User: What surface does this nanobody cover on its target, a bacterial SDR family NAD(P)-dependent oxidoreductase?

Target: MTSKKDLDGALAWIDLTGKVAHVTGGAKGIGKGIATALAMAGARVMVSDINLEGAQAVAAEIGGAAMALDVTDRAAVDEAMTQTAEELGSLDILVNNAGVYIGYGGPVEQITDDMWKTL

Starting nanobody: QVQLVESGGGSVQAGGSLRLSCAASGSTLDNWTVGWFRQAPGKEREGVAALRTGTGFAYYADSVKGRFTVSLDNAKNTVYLQMNSLKPEDTALYYCAASSSPRGPLRRPENYDYWGQGTQVTVSA

Predicted structure:
Amino acid sequence: MTSKKDLDGALAWIDLTGKVAHVTGGAKGIGKGIATALAMAGARVMVSDINLEGAQAVAAEIGGAAMALDVTDRAAVDEAMTQTAEELGSLDILVNNAGVYIGYGGPVEQITDDMWKTL
Amino acid sequence: QVQLVESGGGSVQAGGSLRLSCAASGSTLDNWTVGWFRQAPGKEREGVAALRTGTGFAYYADSVKGRFTVSLDNAKNTVYLQMNSLKPEDTALYYCAASSSPRGPLRRPENYDYWGQGTQVTVSA
Repeated sequence: MTSKKDLDGALAWIDLTGKVAHVTGGAKGIGKGIATALAMAGARVMVSDINLEGAQAVAAEIGGAAMALDVTDRAAVDEAMTQTAEELGSLDILVNNAGVYIGYGGPVEQITDDMWKTL
Repeated sequence: QVQLVESGGGSVQAGGSLRLSCAASGSTLDNWTVGWFRQAPGKEREGVAALRTGTGFAYYADSVKGRFTVSLDNAKNTVYLQMNSLKPEDTALYYCAASSSPRGPLRRPENYDYWGQGTQVTVSA
């Protein structure tokens, strides 16, 4: 593993120091990977998931924060984004990883994919 | 009306542990913000640890991270502050606080509606 000092000159263009990210579905899988990468780039990361214990474990590994969040609850999502900004100082990056996939008919609520993306 | 009653304060030697309790009556604390503040003589009241019970988000002041843990026992309607590895600089009057609505950062005392009377913690060198 390369120390932050060793990377400052070579990789400074991938530097999220001072930025705040919220990763939904961050307790495992791709969400965990994204949260880890953002933290390694210097971001302060809020990890959310319906599995609070899993989100807490990831947050502990990366030095971030955690909360329980069910992304199908619009009011809870709005509140979680406000709380992230209030507690961590901003919300610069939202990774909407916790989606609902419906493989047949009916509308899919892609409720947050256009509103909060900054990447 | 919600009332908060602290207990568990006292004197302890540096390196010791204490557990503060804050019993709430008048309402359950589901989806509340609950927390602990402290005030040493001549200083402003500062946030120590707080919990958003609906999401499990916990705030800790940098000076207490890794040493203090805030929690809620829903069955007893009681907020706890477990304080380990205590230092003389942790000496203060500790207050329990609660609010039923989210507003602003958890560390700020103006964001809390209900307060206990405080319990003294004294840590000897």

Advisor: It covers strands carrying the target's M46, A65 and A68, and a helical face carrying Q83, E86 and E87. Numbering is sequential along each chain, and all replacements are in the nanobody. Every structure and outcome here is computed, not measured.

User: What does F57Y+G104R+L106K do?

Advisor: This design is predicted to bind far more weakly. Originally, F57 in CDR2 rests against the target's M46, A65 and E87, while CDR3's G104 and L106 make backbone hydrogen bonds to E86 and E87, respectively. The variant has no reliable placement, even though its added positive charges might seem suited to those glutamates.

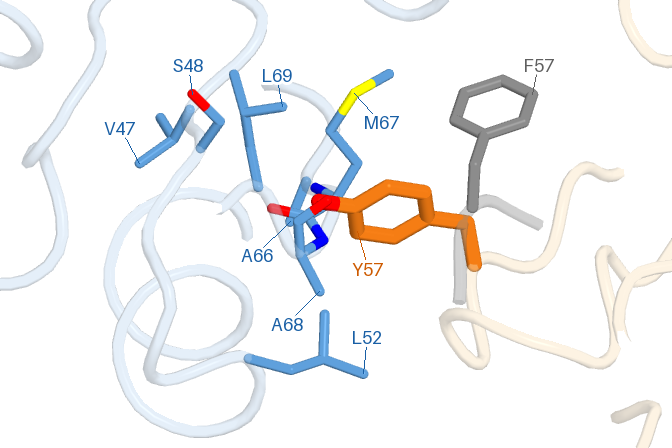
F57Y overlaid on the earlier pose near target A66, M67 and A68, with the old side chain gray, the new orange and target residues blue. Throughout, dashed lines are the polar contacts of just the one model drawn; the text follows the consensus of the predictions, so the two can differ.

User: And G56E+R103L?

Advisor: Predicted affinity falls sharply. G56 in CDR2 grazes the target's L52, Q56 and A66, and R103 in CDR3 has no lasting contact. Glutamate may crowd the space glycine leaves, but no dependable pose emerges to show it.

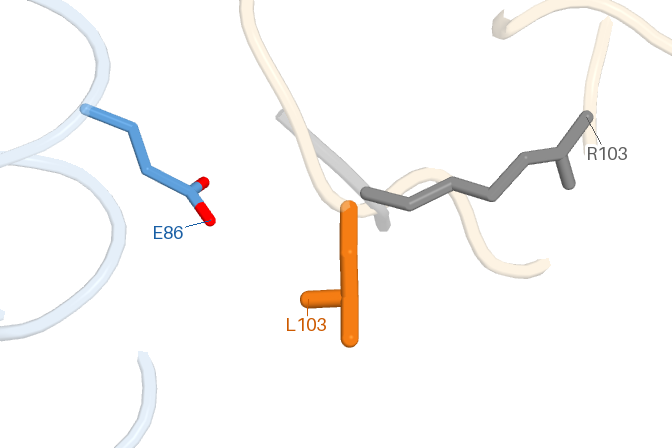
R103L overlaid on the earlier pose, with target E86.

User: What about P105A alone?

Advisor: It is predicted to impair binding. This CDR3 proline only brushes the target's E86 and E87, yet with alanine the pose is uncertain. Such light contacts do not explain the loss.

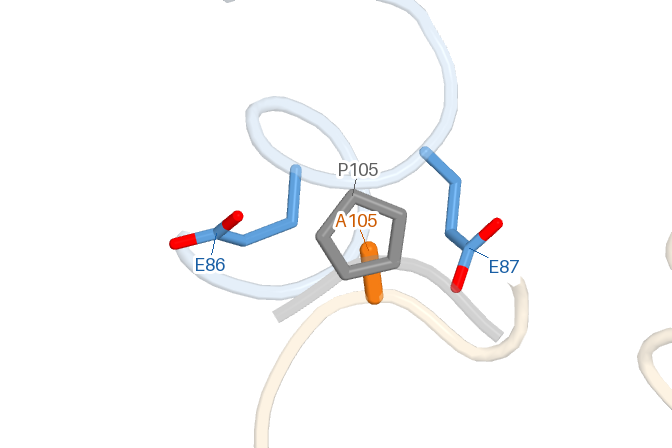
P105A with target E86 and E87.

User: How does P102R fare?

Advisor: Predicted affinity rises. Proline at this CDR3 position has no stable contact, whereas arginine forms salt bridges with the target's E79 and E86 and lies against Q83. Its long, positive side chain suits the acidic helix, and the binder's P105 now also settles against E86. This becomes the parent sequence, the basis for further replacements and comparisons.

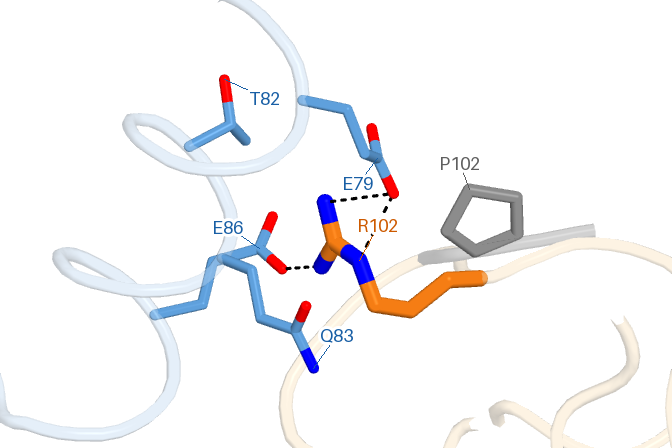
P102R with target E79, T82, Q83 and E86.

User: What happens with G56N+P105L+L106F?

Advisor: It is a much poorer predicted binder. In the parent sequence, G56 skims the target's L52 and Q56, P105 meets E86, and L106 lies against E87. All the new side chains are larger, so crowding is plausible, but the pose is too uncertain to confirm it.

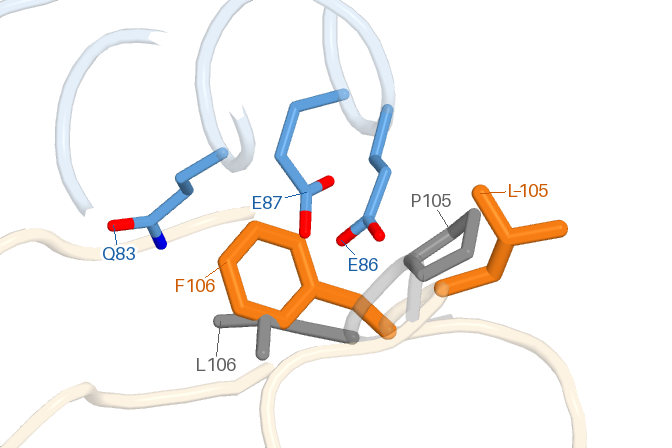
P105L+L106F overlaid on the earlier pose, with target Q83, E86 and E87.

User: And F57Y+A58I in CDR2?

Advisor: The pair is predicted to improve binding. Tyrosine keeps phenylalanine's packing against the target's M46, A65, Q83 and E87, and its hydroxyl allows a new hydrogen bond to E87. Neither alanine nor isoleucine at 58 holds a contact, so tyrosine is the likelier contributor, though it is not isolated. Both join the parent sequence.

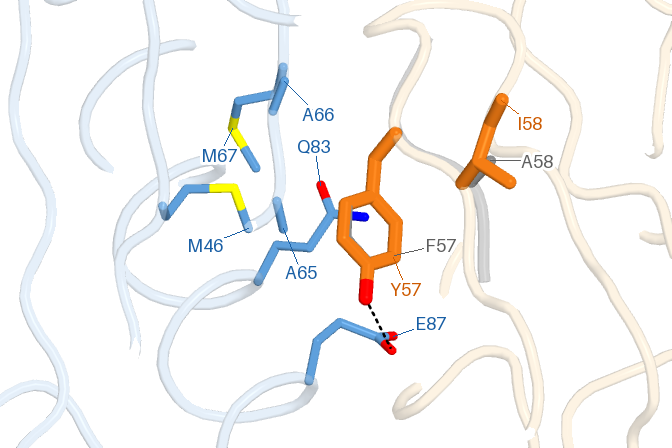
F57Y+A58I with target M46, A65, Q83 and E87.

User: What does G104F+L106N do?

Advisor: Predicted affinity is much lower, with no trustworthy pose. G104 lies lightly beside the target's E86 and E87, while L106 packs against E87 and bonds to it through the backbone. A bulky ring might distort the loop, or a shorter, polar asparagine might give up that packing.

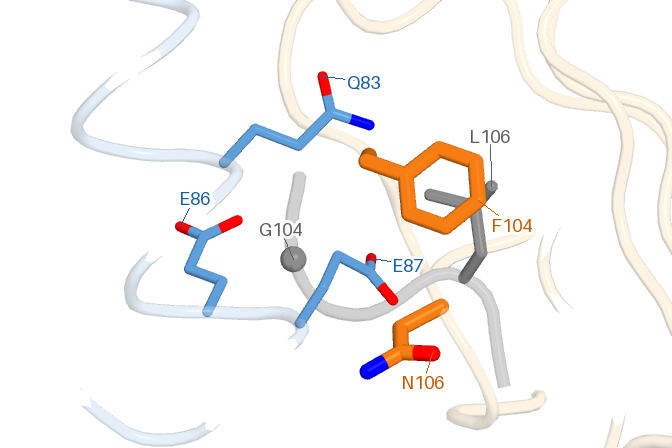
G104F+L106N overlaid on the earlier pose, with target Q83, E86 and E87.

User: What about Y57F+R102P+P105A?

Advisor: The design is predicted to bind much more weakly. Position 57 loses its hydrogen bond to the target's E87 and its packing against Q83, position 102 loses its salt bridges and Q83 contact, and A105 only grazes the helix. The binder's R52 gains bonds to E79 and Q83, and G104 to E86, apparently without making up the difference.

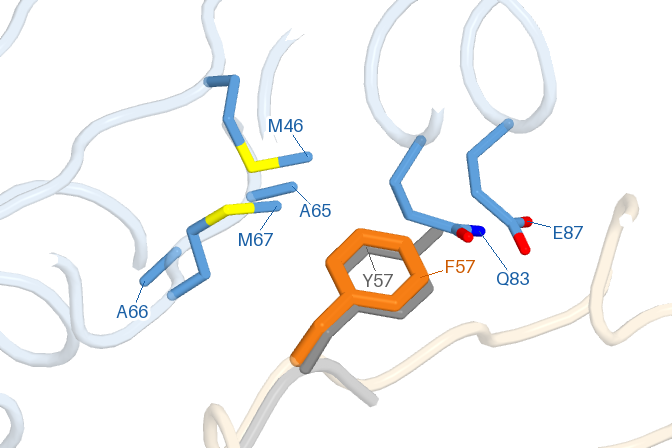
Y57F with target M46, A65, Q83 and E87.

User: And R52N+Y57L?

Advisor: It is a poorer predicted binder. Position 52 in CDR2 just brushes the target's Q83 either way. Leucine at 57 still reaches M46 and E87 but loses A65, Q83 and the hydrogen bond, suggesting that it cannot replace tyrosine's broad ring and polar tip.

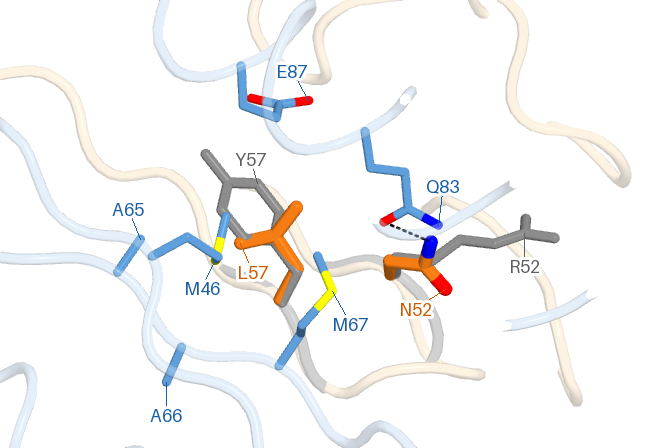
R52N+Y57L with target M46, A65, Q83 and E87.

User: How does R102Y+G104N+R107S compare?

Advisor: Predicted affinity falls steeply, and the nanobody has no clear placement. Uncharged tyrosine cannot reproduce R102's salt bridges with the target's E79 and E86. G104 and R107 only skim E86 and E87, but replacing them may also matter, since that restricts the backbone and removes another positive charge.

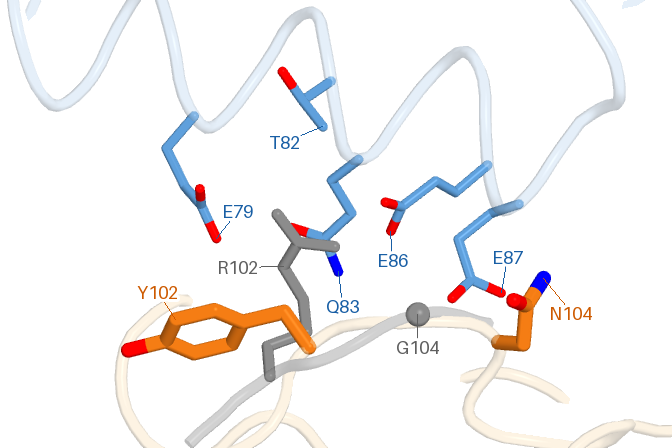
R102Y+G104N overlaid on the earlier pose, with target E79, Q83, E86 and E87.

User: What does T55N do?

Advisor: It is predicted to bind more tightly. This CDR2 position keeps its backbone-to-backbone hydrogen bond with the target's A68, while asparagine adds packing against M67 and a hydrogen bond to Q83. Its amide reaches farther than threonine's hydroxyl, which probably helps it link strand and helix. N55 enters the parent sequence.

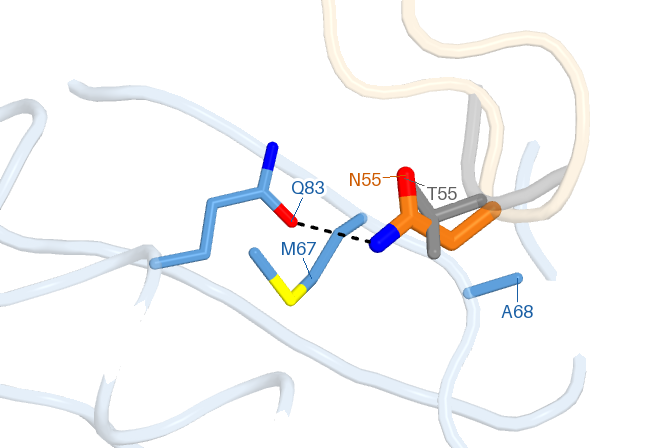
T55N with target M67, A68 and Q83.

User: And D30S+S101I+P105A?

Advisor: Predicted affinity is essentially unchanged. Positions 30 in CDR1 and 101 in CDR3 have no persistent contact before or after, and alanine at 105 trades packing against the target's E86 for a light touch on E86 and E87. The parent sequence stays as it is.

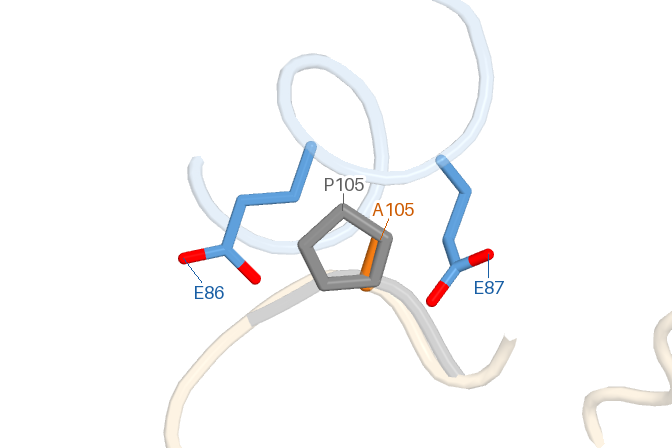
P105A with target E86 and E87.

User: What about Y57N?

Advisor: This is predicted to impair binding severely, leaving no reliable pose. Asparagine can form hydrogen bonds, but is probably too small to span the target's M46, A65, Q83 and E87 as tyrosine does.

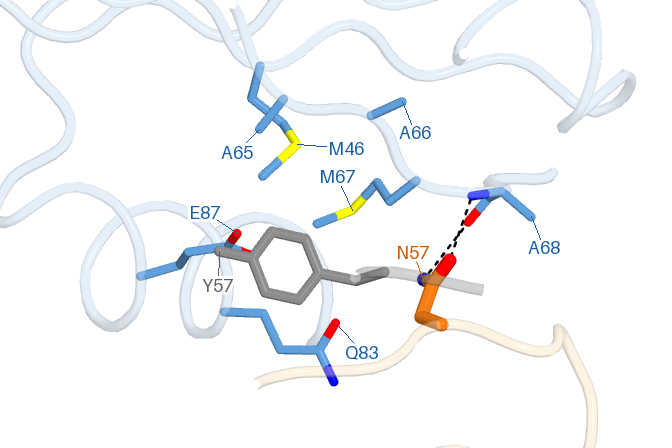
Y57N with target M46, A65, Q83 and E87.

User: And W32R+R52Y+P105A?

Advisor: It is a better predicted binder. Position 32 in CDR1 has no steady contact as either residue, Y52 grazes the target's E79 as well as Q83, and A105 gives up proline's packing against E86. The binder's R107 gains a hydrogen bond to the backbone of E87, perhaps through a loop adjustment. No single replacement can take the credit, and all three join the parent sequence.

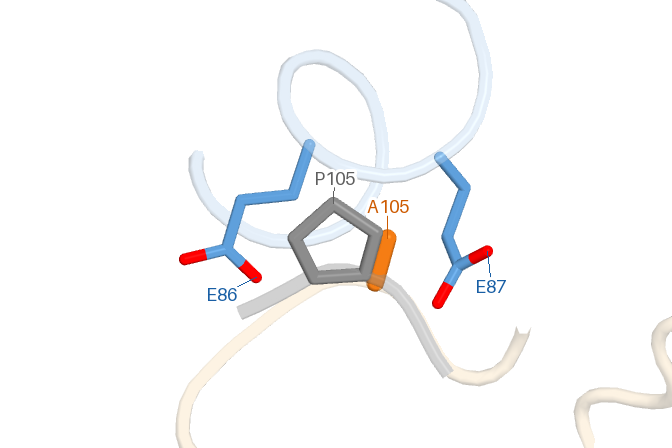
P105A with target E86 and E87.

User: What does A105G do?

Advisor: Predicted affinity is far lower. Both residues merely brush the target's E86 and E87, but the pose shifts with glycine. Its extra flexibility may unsettle CDR3.

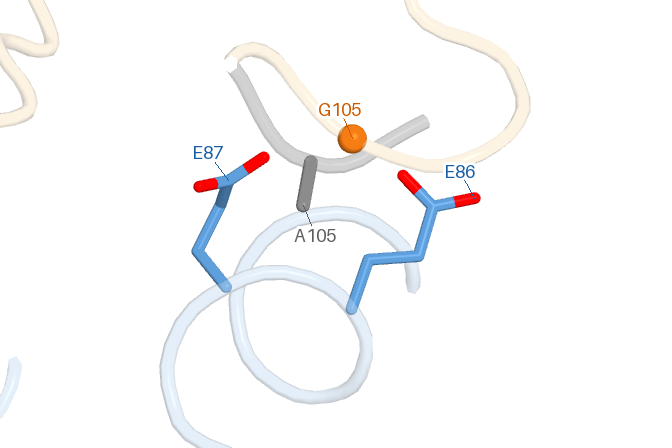
A105G with target E86 and E87.

User: Which design is best overall?

Advisor: The one carrying W32R+R52Y+T55N+F57Y+A58I+P102R+P105A, which is predicted to bind far more tightly than the start, with a confidently modelled interface.

Final nanobody: QVQLVESGGGSVQAGGSLRLSCAASGSTLDNRTVGWFRQAPGKEREGVAALYTGNGYIYYADSVKGRFTVSLDNAKNTVYLQMNSLKPEDTALYYCAASSSRRGALRRPENYDYWGQGTQVTVSA

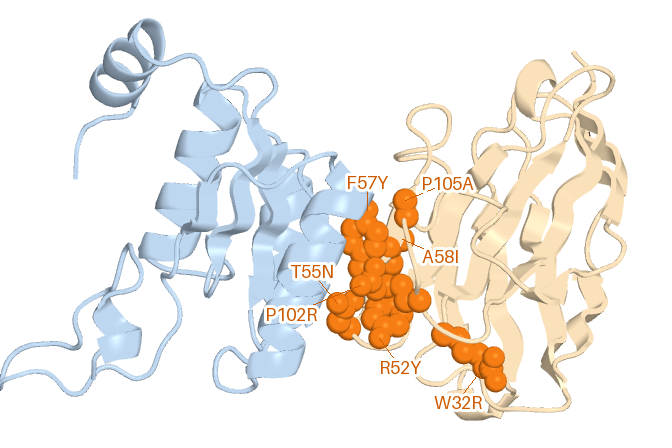
The final complex, with the target pale blue, the binder pale orange and side chains differing from the start as orange spheres.

User: What does this target want from a binder?

Advisor: The predictions favor a CDR2 that links the strands to the helix. Asparagine at 55 supplies an amide for the target's Q83 while packing against M67 and bonding to A68's backbone. Tyrosine at 57 supplies a ring across M46, A65 and Q83, with a hydrogen bond to E87.

In CDR3, they favor a long, positive side chain at 102 for the target's E79 and E86, with leucine at 106 and arginine at 107 holding E87.

They disfavor smaller side chains at 57, loss of the charge at 102, and glycine at 105, where alanine's effect seems to depend on the surrounding sequence. G56, G104 and L106 are safest kept, since every design altering them has much lower predicted affinity, although none is changed alone.